# Mutating a nanobody against a SIS domain-containing protein

The target was a SIS domain-containing protein from Desulfovibrio sp. JC022.

Target sequence: MQWSSTVSNLNNLLLNIETSGIVANDPDSAFARWVELGAEVQKNDSTIYLIGNGASASMASHFAADLSKNAMVRTRVFTDLSELTAIGNDISFDQIFAVPLQRYARPGDMLVAISSSGNSPNVIAAAKVARRSRVSLITLTGFKADNKLSGLGDINFYVPSNTYGETETCHAGILHHWMDKMENLNGR

Starting nanobody, numbered sequentially along the chain: QVQLVESGGGLVQAGGSLRLSCAASGSIFDDNNGGWYRQAPGKQREVVATSLDNGIKLYADSVKGRFTISRDNDKNTVDLQMNNLKPEDTADYYCRARLFDSGFEQYDYWGQGTQVTVSS

Predicted complex (target, then binder):
């Protein structure tokens, strides 16, 4: 595949992302509602949690830092080695995000859950904790449209791609667009 | 099975006010998101306002400052107070509830709609 074809494919995917949940299939409306939710979290001194596996864990950590540093929002990821290995070894790897989320989350917090497949068991488990805890749930998904995570999100962003590379690249674009809007909300 | 019944629509002059009410057949808004949507002739359905189960209220940009969503869990209602109405607000207005069962299966319920017409 030529580089120009890769670029063209990414452009087409980003122009055709689908949004659902409490919003219509309209990305601009979905971003506006997500920013409004983020503004409420900031106003109430609440917390944004971000989760994912592999590259999605890297994105979660990256954007947690950006939100904290540049948008003045309390953020947390669950990537501490002791916490991950203790929960994974003693309970289950499926519970590595759900257990700490249940400990820390309060009504009015936000969870940003990133999963290319939308079916990662540890992400689904944490999403269910968010539903029970009245935590606003933002989901980023891909691969098959009927994945479990997309049905749980208050706002879901779906990337219609079957590859990790395309899905992860588009998820980073979605997160950067949101992050830029969050920073600009405060005039910074 | 949950039923949603809208009321309060009608004809109003520009600059006027209406209050839409959505009554549910069960106590569903305590633990679930409620919302108002609208569809103008020839347009796609759009979100107007959402009341999340955590008390956060979200509004379409076109209605901010003019519309207020509220819920009354004792009466099992979600209301939309619409002030300073404009001809562009003319649409069918629909109540929506998103529910999750104990297995986290999602259920969407929609009301039958109520017509709002704003004359210039």
């Amino acid at each position: 595949m030529q580089w120009s074809s890769t670029v063209s494919n990414l452009n087409n995917l980003l122009l055709n992302i689908e949004t659902s949940g409490i919003v219509a299939n309209d990305p601009d409306s979905a971003f506006a509602r997500w920013v409004e939710l983020g503004a409420e979290v900031q106003k109430n001194d609440s917390t944004i949690y971000l989760i994912g596996n592999g590259a999605s864990a890297s994105m979660a950590s990256h954007f947690a830092a950006d939100l904290s540093k540049n948008a003045m929002v309390r953020t947390r990821v669950f990537t501490d080695l002791s916490e991950l290995t203790a929960i994974g070894n003693d309970i289950s790897f499926d519970q590595i995000f759900a257990v700490p989320l249940q400990r820390y989350a309060r009504p009015g917090d936000m969870l940003v859950a990133i999963s290319s497949s939308g079916n990662s068991p540890n992400v689904i488990a944490a999403a269910k904790v968010a539903r029970r805890s009245r935590v606003s749930l933002i989901t980023l998904t891909g691969f098959k449209a009927d994945n479990k995570l997309s049905g749980l999100g208050d706002i879901n962003f779906y990337v219609p791609s079957n590859t990790y590379g395309e899905t992860e690249t588009c998820h980073a674009g979605i997160l950067h667009h949101w992050m830029d809007k969050m920073e600009n909300l405060n005039g910074r | 099975q949950v039923q949603l019944v809208e009321s309060g629509g009608g004809l109003v002059q520009a600059g006027g006010s209406l209050r839409l009410s959505c009554a549910a057949s069960g106590s569903i808004f305590d633990d679930n998101n409620g919302g108002w949507y609208r569809q103008a002739p020839g347009k796609q359905r759009e979100v107007v306002a959402t009341s999340l189960d955590n008390g956060i209220k979200l509004y379409a940009d076109s209605v901010k400052g003019r519309f207020t969503i509220s819920r009354d869990n004792d009466k099992n209602t979600v209301d939309l107070q619409m002030n300073n109405l404009k001809p562009e607000d003319t649409a069918d207005y629909y109540c929506r509830a998103r529910l999750f069962d104990s297995g986290f299966e999602q259920y969407d319920y929609w009301g039958q709609g109520t017509q709002v017409t704003v004359s210039s």

All structures and outcomes here were computed rather than measured, by predicting each complex and scoring its interface.

## D53N and Q106R

The design with D53N in CDR2 and Q106R in CDR3 ranked far better than the starting nanobody. Binder D53 had rested against target R134, and N53 kept that contact while adding a hydrogen bond through its own backbone. Binder Q106 had only grazed target G151, whereas the longer arginine hydrogen-bonded to its backbone. Either mutation could have supplied the gain, and both were carried forward in the parent sequence, the running best.

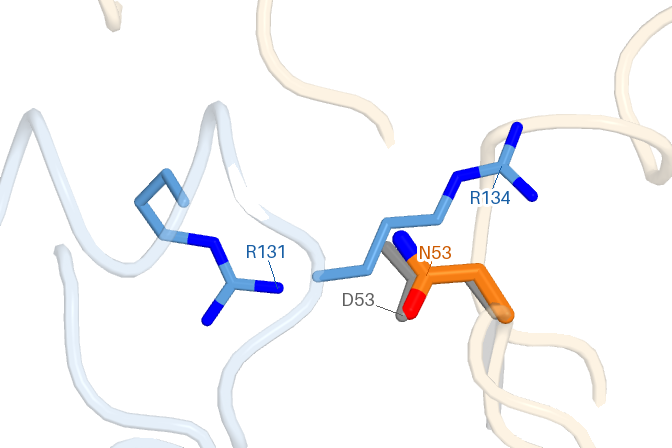
D53N beside target R131 and R134, with the old side chain in gray, the new one in orange and target residues in blue. Throughout, dashed lines are the polar contacts of just the one model drawn; the description keeps to bonds found in a majority of the models.

## L58R and R98L

Combining L58R in CDR2 with R98L in CDR3 gave a design that ranked far worse than the parent sequence. Binder L58 had lain against target E36 and L37, while binder R98 had touched target G21 and hydrogen-bonded to the backbone of G153. The mutant could not be placed reliably on the target, so its contacts offered no explanation. Both mutations were dropped.

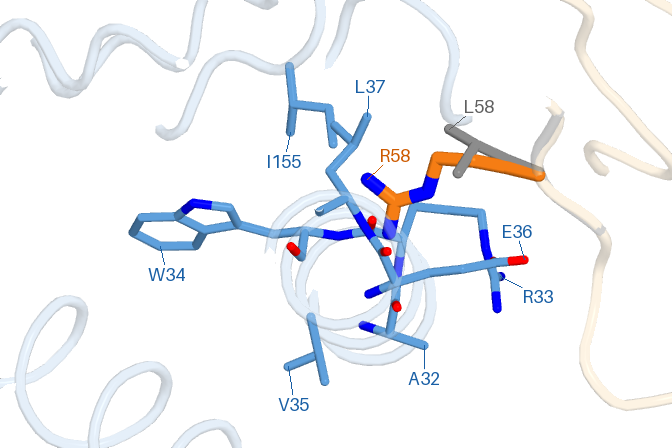
L58R laid onto the earlier design's pose, near target R33, E36 and L37.

## L99I and S102E

With L99I and S102E, both in CDR3, the design was superior by the score, and it became the parent sequence. Neither position made lasting contact with the target before or after, so the contacts did not explain the gain. An effect on loop shape or overall charge was possible.

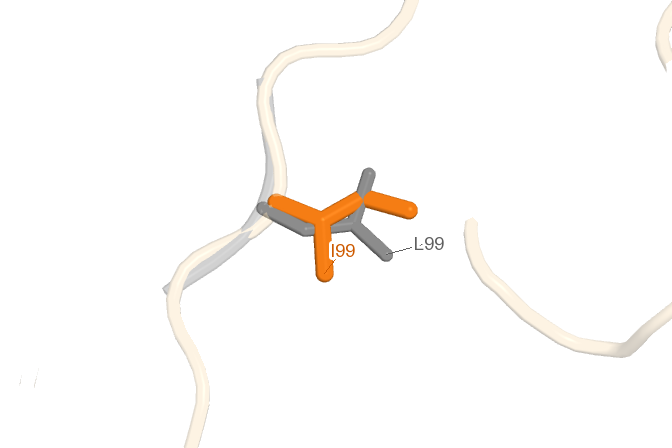
L99I, with no target residue close enough to be drawn.

## R98Y

R98Y in CDR3 ranked better and was carried forward. The arginine's contacts with target G21 and G153 gave way to a tyrosine that leaned on target I22 and hydrogen-bonded to D154. Binder R106 picked up the bond to the G153 backbone, while binder N33 lost its bond to D154 and binder F104 its contact with target L152. Tyrosine probably suited this spot because it offered both a ring for the nonpolar isoleucine and a hydroxyl for the aspartate.

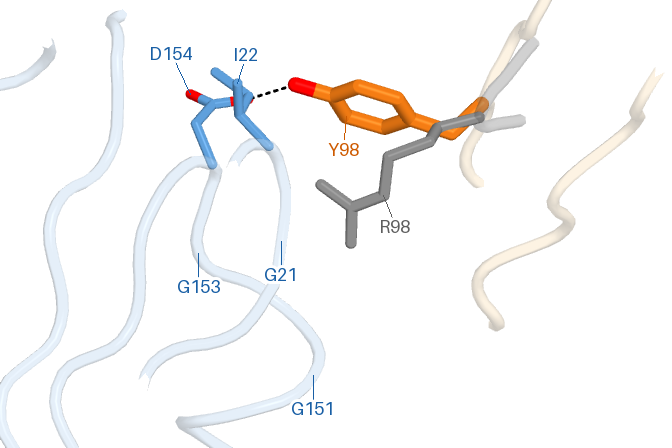
R98Y among target G21, I22, G151, G153 and D154.

## N53T and R96Y

The pair N53T in CDR2 and R96Y in CDR3 proved far inferior by the score and was not kept. Binder T53 still touched target R134, but without the backbone hydrogen bond. Binder R96 had bonded to the backbone of target G21, whereas Y96 found no stable partner. Binder Y37, Y59 and R106 also lost hydrogen bonds, which new nonpolar contacts from binder V47 and L58 apparently could not offset.

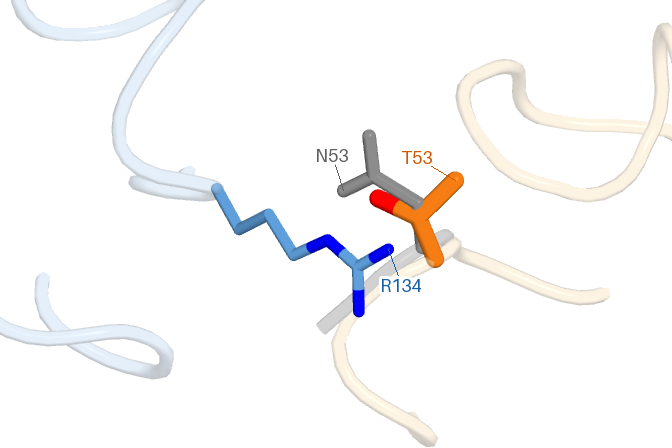
N53T next to target R134.

## F104D

F104D in CDR3 ranked worse, leaving the parent sequence unchanged. The phenylalanine had lain against target K128, R131 and R132. Aspartate formed salt bridges with all of them, and binder N33 regained its bond to target D154, yet close packing at position 104 survived only with K128. Lysine and arginine have long hydrocarbon stems, and covering these with a ring may have been worth more than pairing their charges.

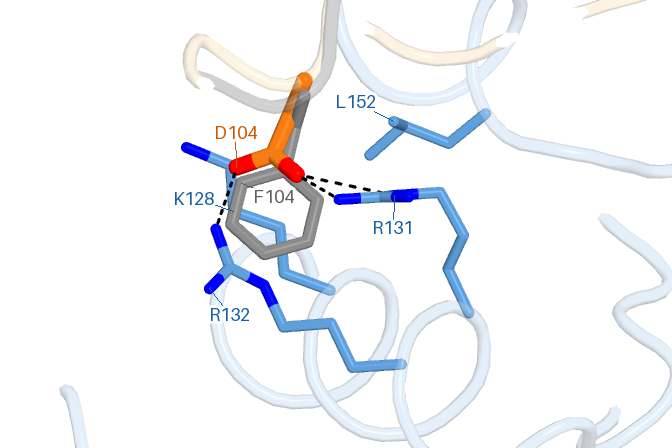
F104D facing target K128, R131, R132 and L152.

## L58M and R106L

A design carrying L58M in CDR2 and R106L in CDR3 ranked far worse and was set aside. Methionine kept the contacts with target E36 and L37 and also reached V23 and R33. Leucine at binder position 106 could not replace the arginine's hydrogen bond to the target G153 backbone, and merely brushed G151. Binder N33 and T50 gained contacts, but binder Y59 lost its bonds to target R33 and E36, and binder Y98 its bond to D154. The lost hydrogen bonds plausibly outweighed the added packing.

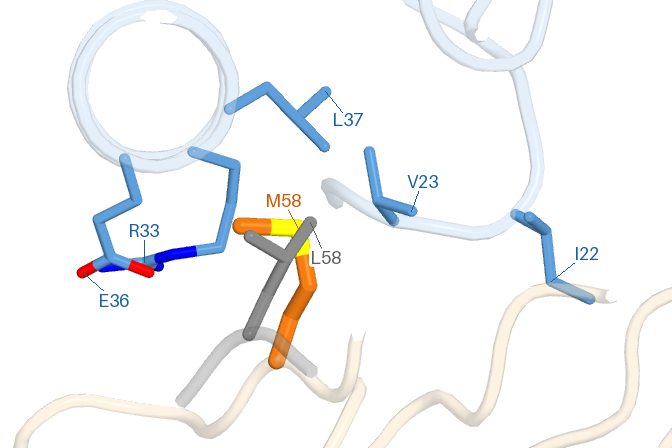
L58M with target I22, V23, R33, E36 and L37.

## N33G and L52D

N33G in CDR1 together with L52D in CDR2 was far inferior by the score, and neither was retained. Binder N33 had made only light contact with target R131 and D154, as had binder L52 with target I22, L37, S136 and D154. No trustworthy binding arrangement emerged for the mutant. Glycine may have loosened CDR1, or aspartate may have been unwelcome near nonpolar residues and the like-charged D154.

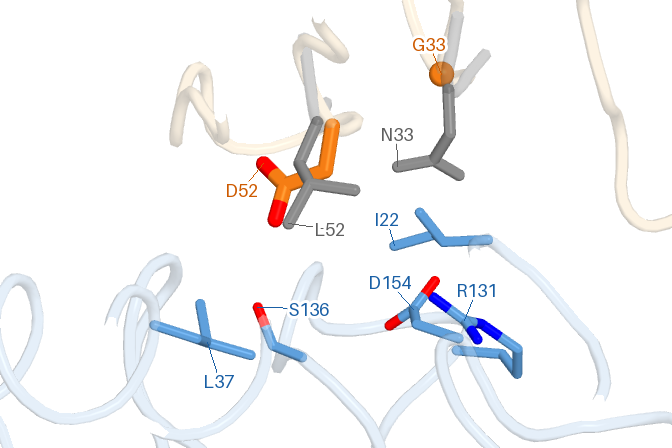
L52D and N33G laid onto the earlier design's pose, near target I22, L37, R131, S136 and D154.

## R106T

On its own, R106T in CDR3 ranked worse, so the arginine stayed. Threonine lost the hydrogen bond to the target G153 backbone and scarcely reached G151. Binder Y98 traded its contacts with target I22 and D154 for a bond to the G151 backbone, while binder N33 and F104 regained contacts with target D154 and L152, respectively. Together with the earlier leucine variant, this suggested that position 106 needed a long hydrogen-bond donor.

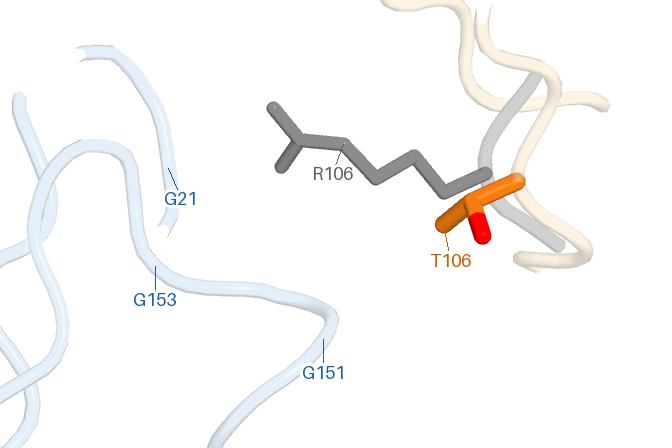
R106T near target G21, G151 and G153.

## D31Q

D31Q in CDR1 left the ranking about the same and was not adopted. Binder D31 had formed a salt bridge with target R134 in the starting design, but only skimmed it in the parent sequence. Glutamine made no persistent contact, and there was apparently little left to lose.

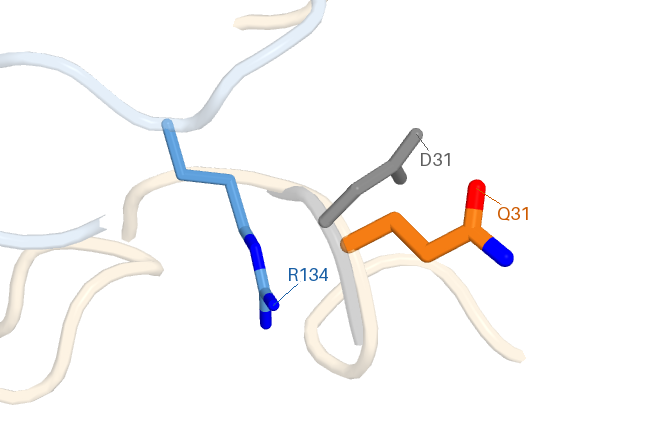
D31Q near target R134.

## F104E

The CDR3 mutation F104E was inferior by the score and was discarded. Glutamate touched target K128 and formed a salt bridge with it, but gave up the ring's contacts with R131 and R132. The hydrogen bond to target D154 also passed from binder Y98 to N33. As with aspartate, complementary charge seemed a poor substitute for a broad aromatic surface.

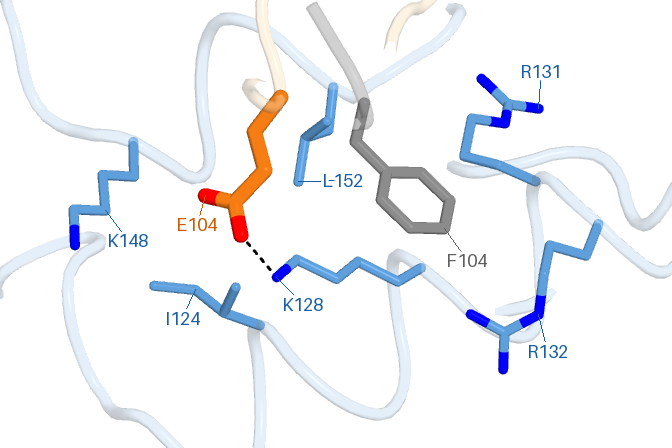
F104E with nearby target residues, including K128, R131, R132 and L152.

## L58V and F100Y

Pairing L58V in CDR2 with F100Y in CDR3 ranked far worse, and the parent sequence stood. Valine kept the contacts with target E36 and L37 and added R33. Tyrosine, like the phenylalanine, sat against target R131 and L152, and it added hydrogen bonds to the G151 and L152 backbones. These gains did not explain the drop, and the cost could not be assigned to either mutation.

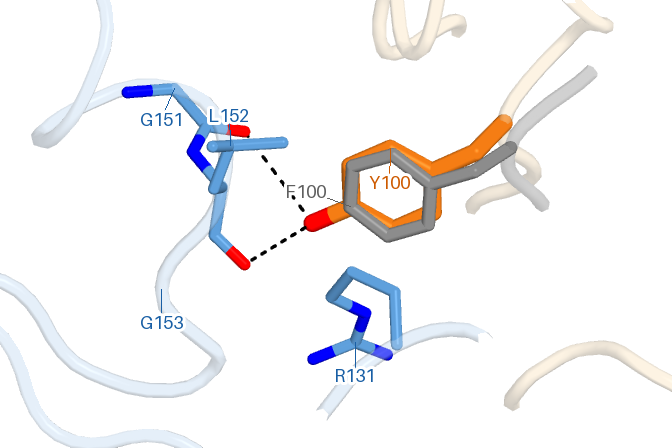
F100Y beside target R131, G151, L152 and G153.

## L52I and F104G

The design with L52I in CDR2 and F104G in CDR3 was far inferior by the score and went no further. Isoleucine settled against target I22 more firmly than leucine had. Glycine removed the ring that had covered target K128, R131 and R132, leaving only faint contact with K128 and L152. Binder N53 and N54 also lost hydrogen bonds to target R134, as did binder Y59 to E36. Losing the ring probably contributed, given the earlier F104 mutations, though L52I may have disturbed CDR2 as well.

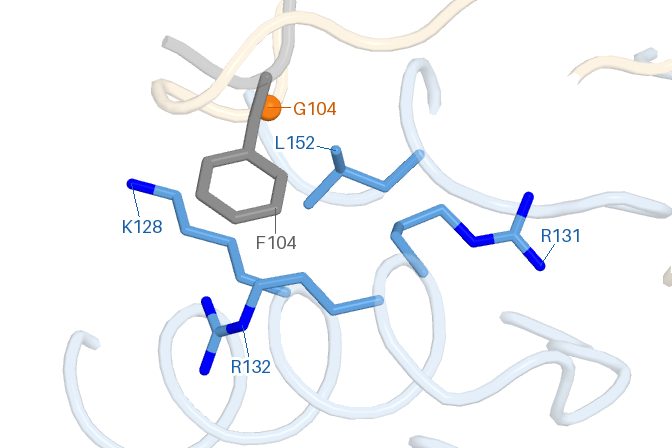
F104G opposite target K128, R131, R132 and L152.

## K57T

K57T in CDR2 ranked about level with the parent sequence and was not kept. Both lysine and threonine made only marginal contact with target E36, suggesting that this side chain contributed little.

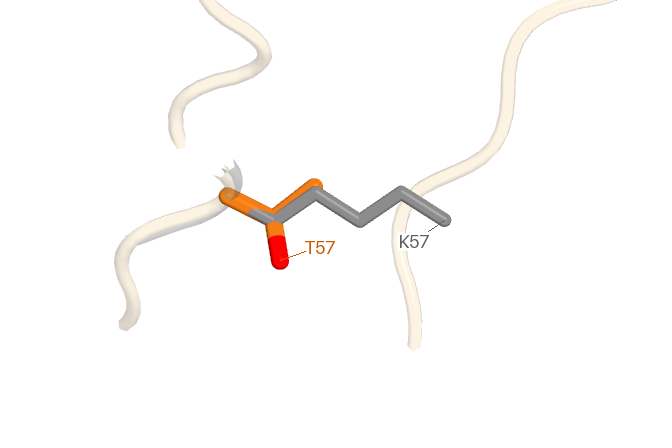
K57T, with no target residue near enough to be drawn.

## L52Y and N54Q

Introducing L52Y and N54Q into CDR2 made the design rank far worse, and both were rejected. Binder N54 had nestled against target P107, G108 and R134, hydrogen-bonding to S136 and the R134 backbone, while binder L52 had touched the target only lightly. The mutant's position on the target was too uncertain to interpret. Either larger side chain might have crowded this site.

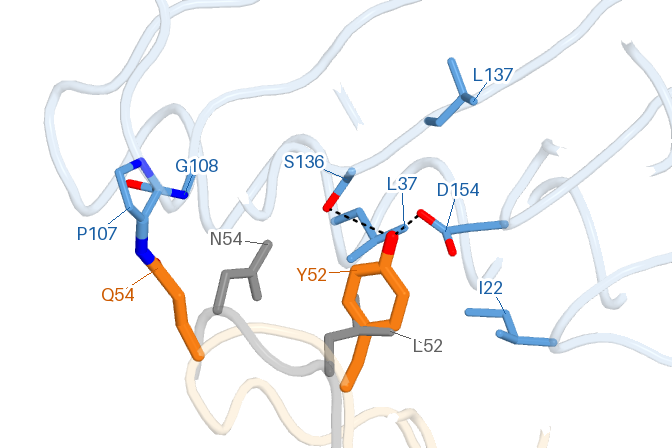
L52Y and N54Q near target I22, L37, P107, G108, S136 and D154.

## The best design and what the target favored

The best design carried D53N, R98Y, L99I, S102E and Q106R. It ranked far better than the starting nanobody, and its interface was predicted with confidence.

Final sequence: QVQLVESGGGLVQAGGSLRLSCAASGSIFDDNNGGWYRQAPGKQREVVATSLNNGIKLYADSVKGRFTISRDNDKNTVDLQMNNLKPEDTADYYCRAYIFDEGFERYDYWGQGTQVTVSS

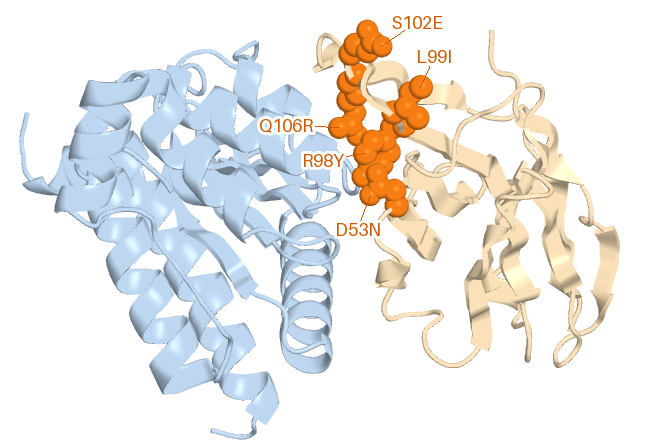
The whole final complex, with the target in pale blue, the binder in pale orange and side chains that differ from the start as orange spheres.

The predictions favored aromatic rings and well-placed hydrogen-bond donors in CDR3. Single mutations gave the clearest evidence: binder position 98 preferred tyrosine against target I22 and D154, position 104 preferred phenylalanine across K128, R131 and R132, and position 106 preferred arginine reaching the G153 backbone. Binder R96 bonded to the target G21 backbone, and binder F100 covered R131 and L152, though neither was tested alone.

Elsewhere, binder N53 and N54 supplied compact polar residues around target R134, and binder I56 and L58 gave nonpolar cover to the helix bearing E36, L37 and E40. Binder Y37, V47 and T50 met target I22. Binder Y59 bonded through its backbone to target R33 and E36, which also formed salt bridges with binder D61 and K64, respectively.

The predictions argued against acids at binder position 104, despite the basic patch opposite, and against shorter side chains at 106. Changes at 52 and 58 called for caution, since every design containing one ranked far worse, although always alongside another mutation. Positions 31 and 57 each tolerated the substitution tried. Overall, the predictions favored preserving ring packing and hydrogen bonds to the target backbone over simply adding contacts.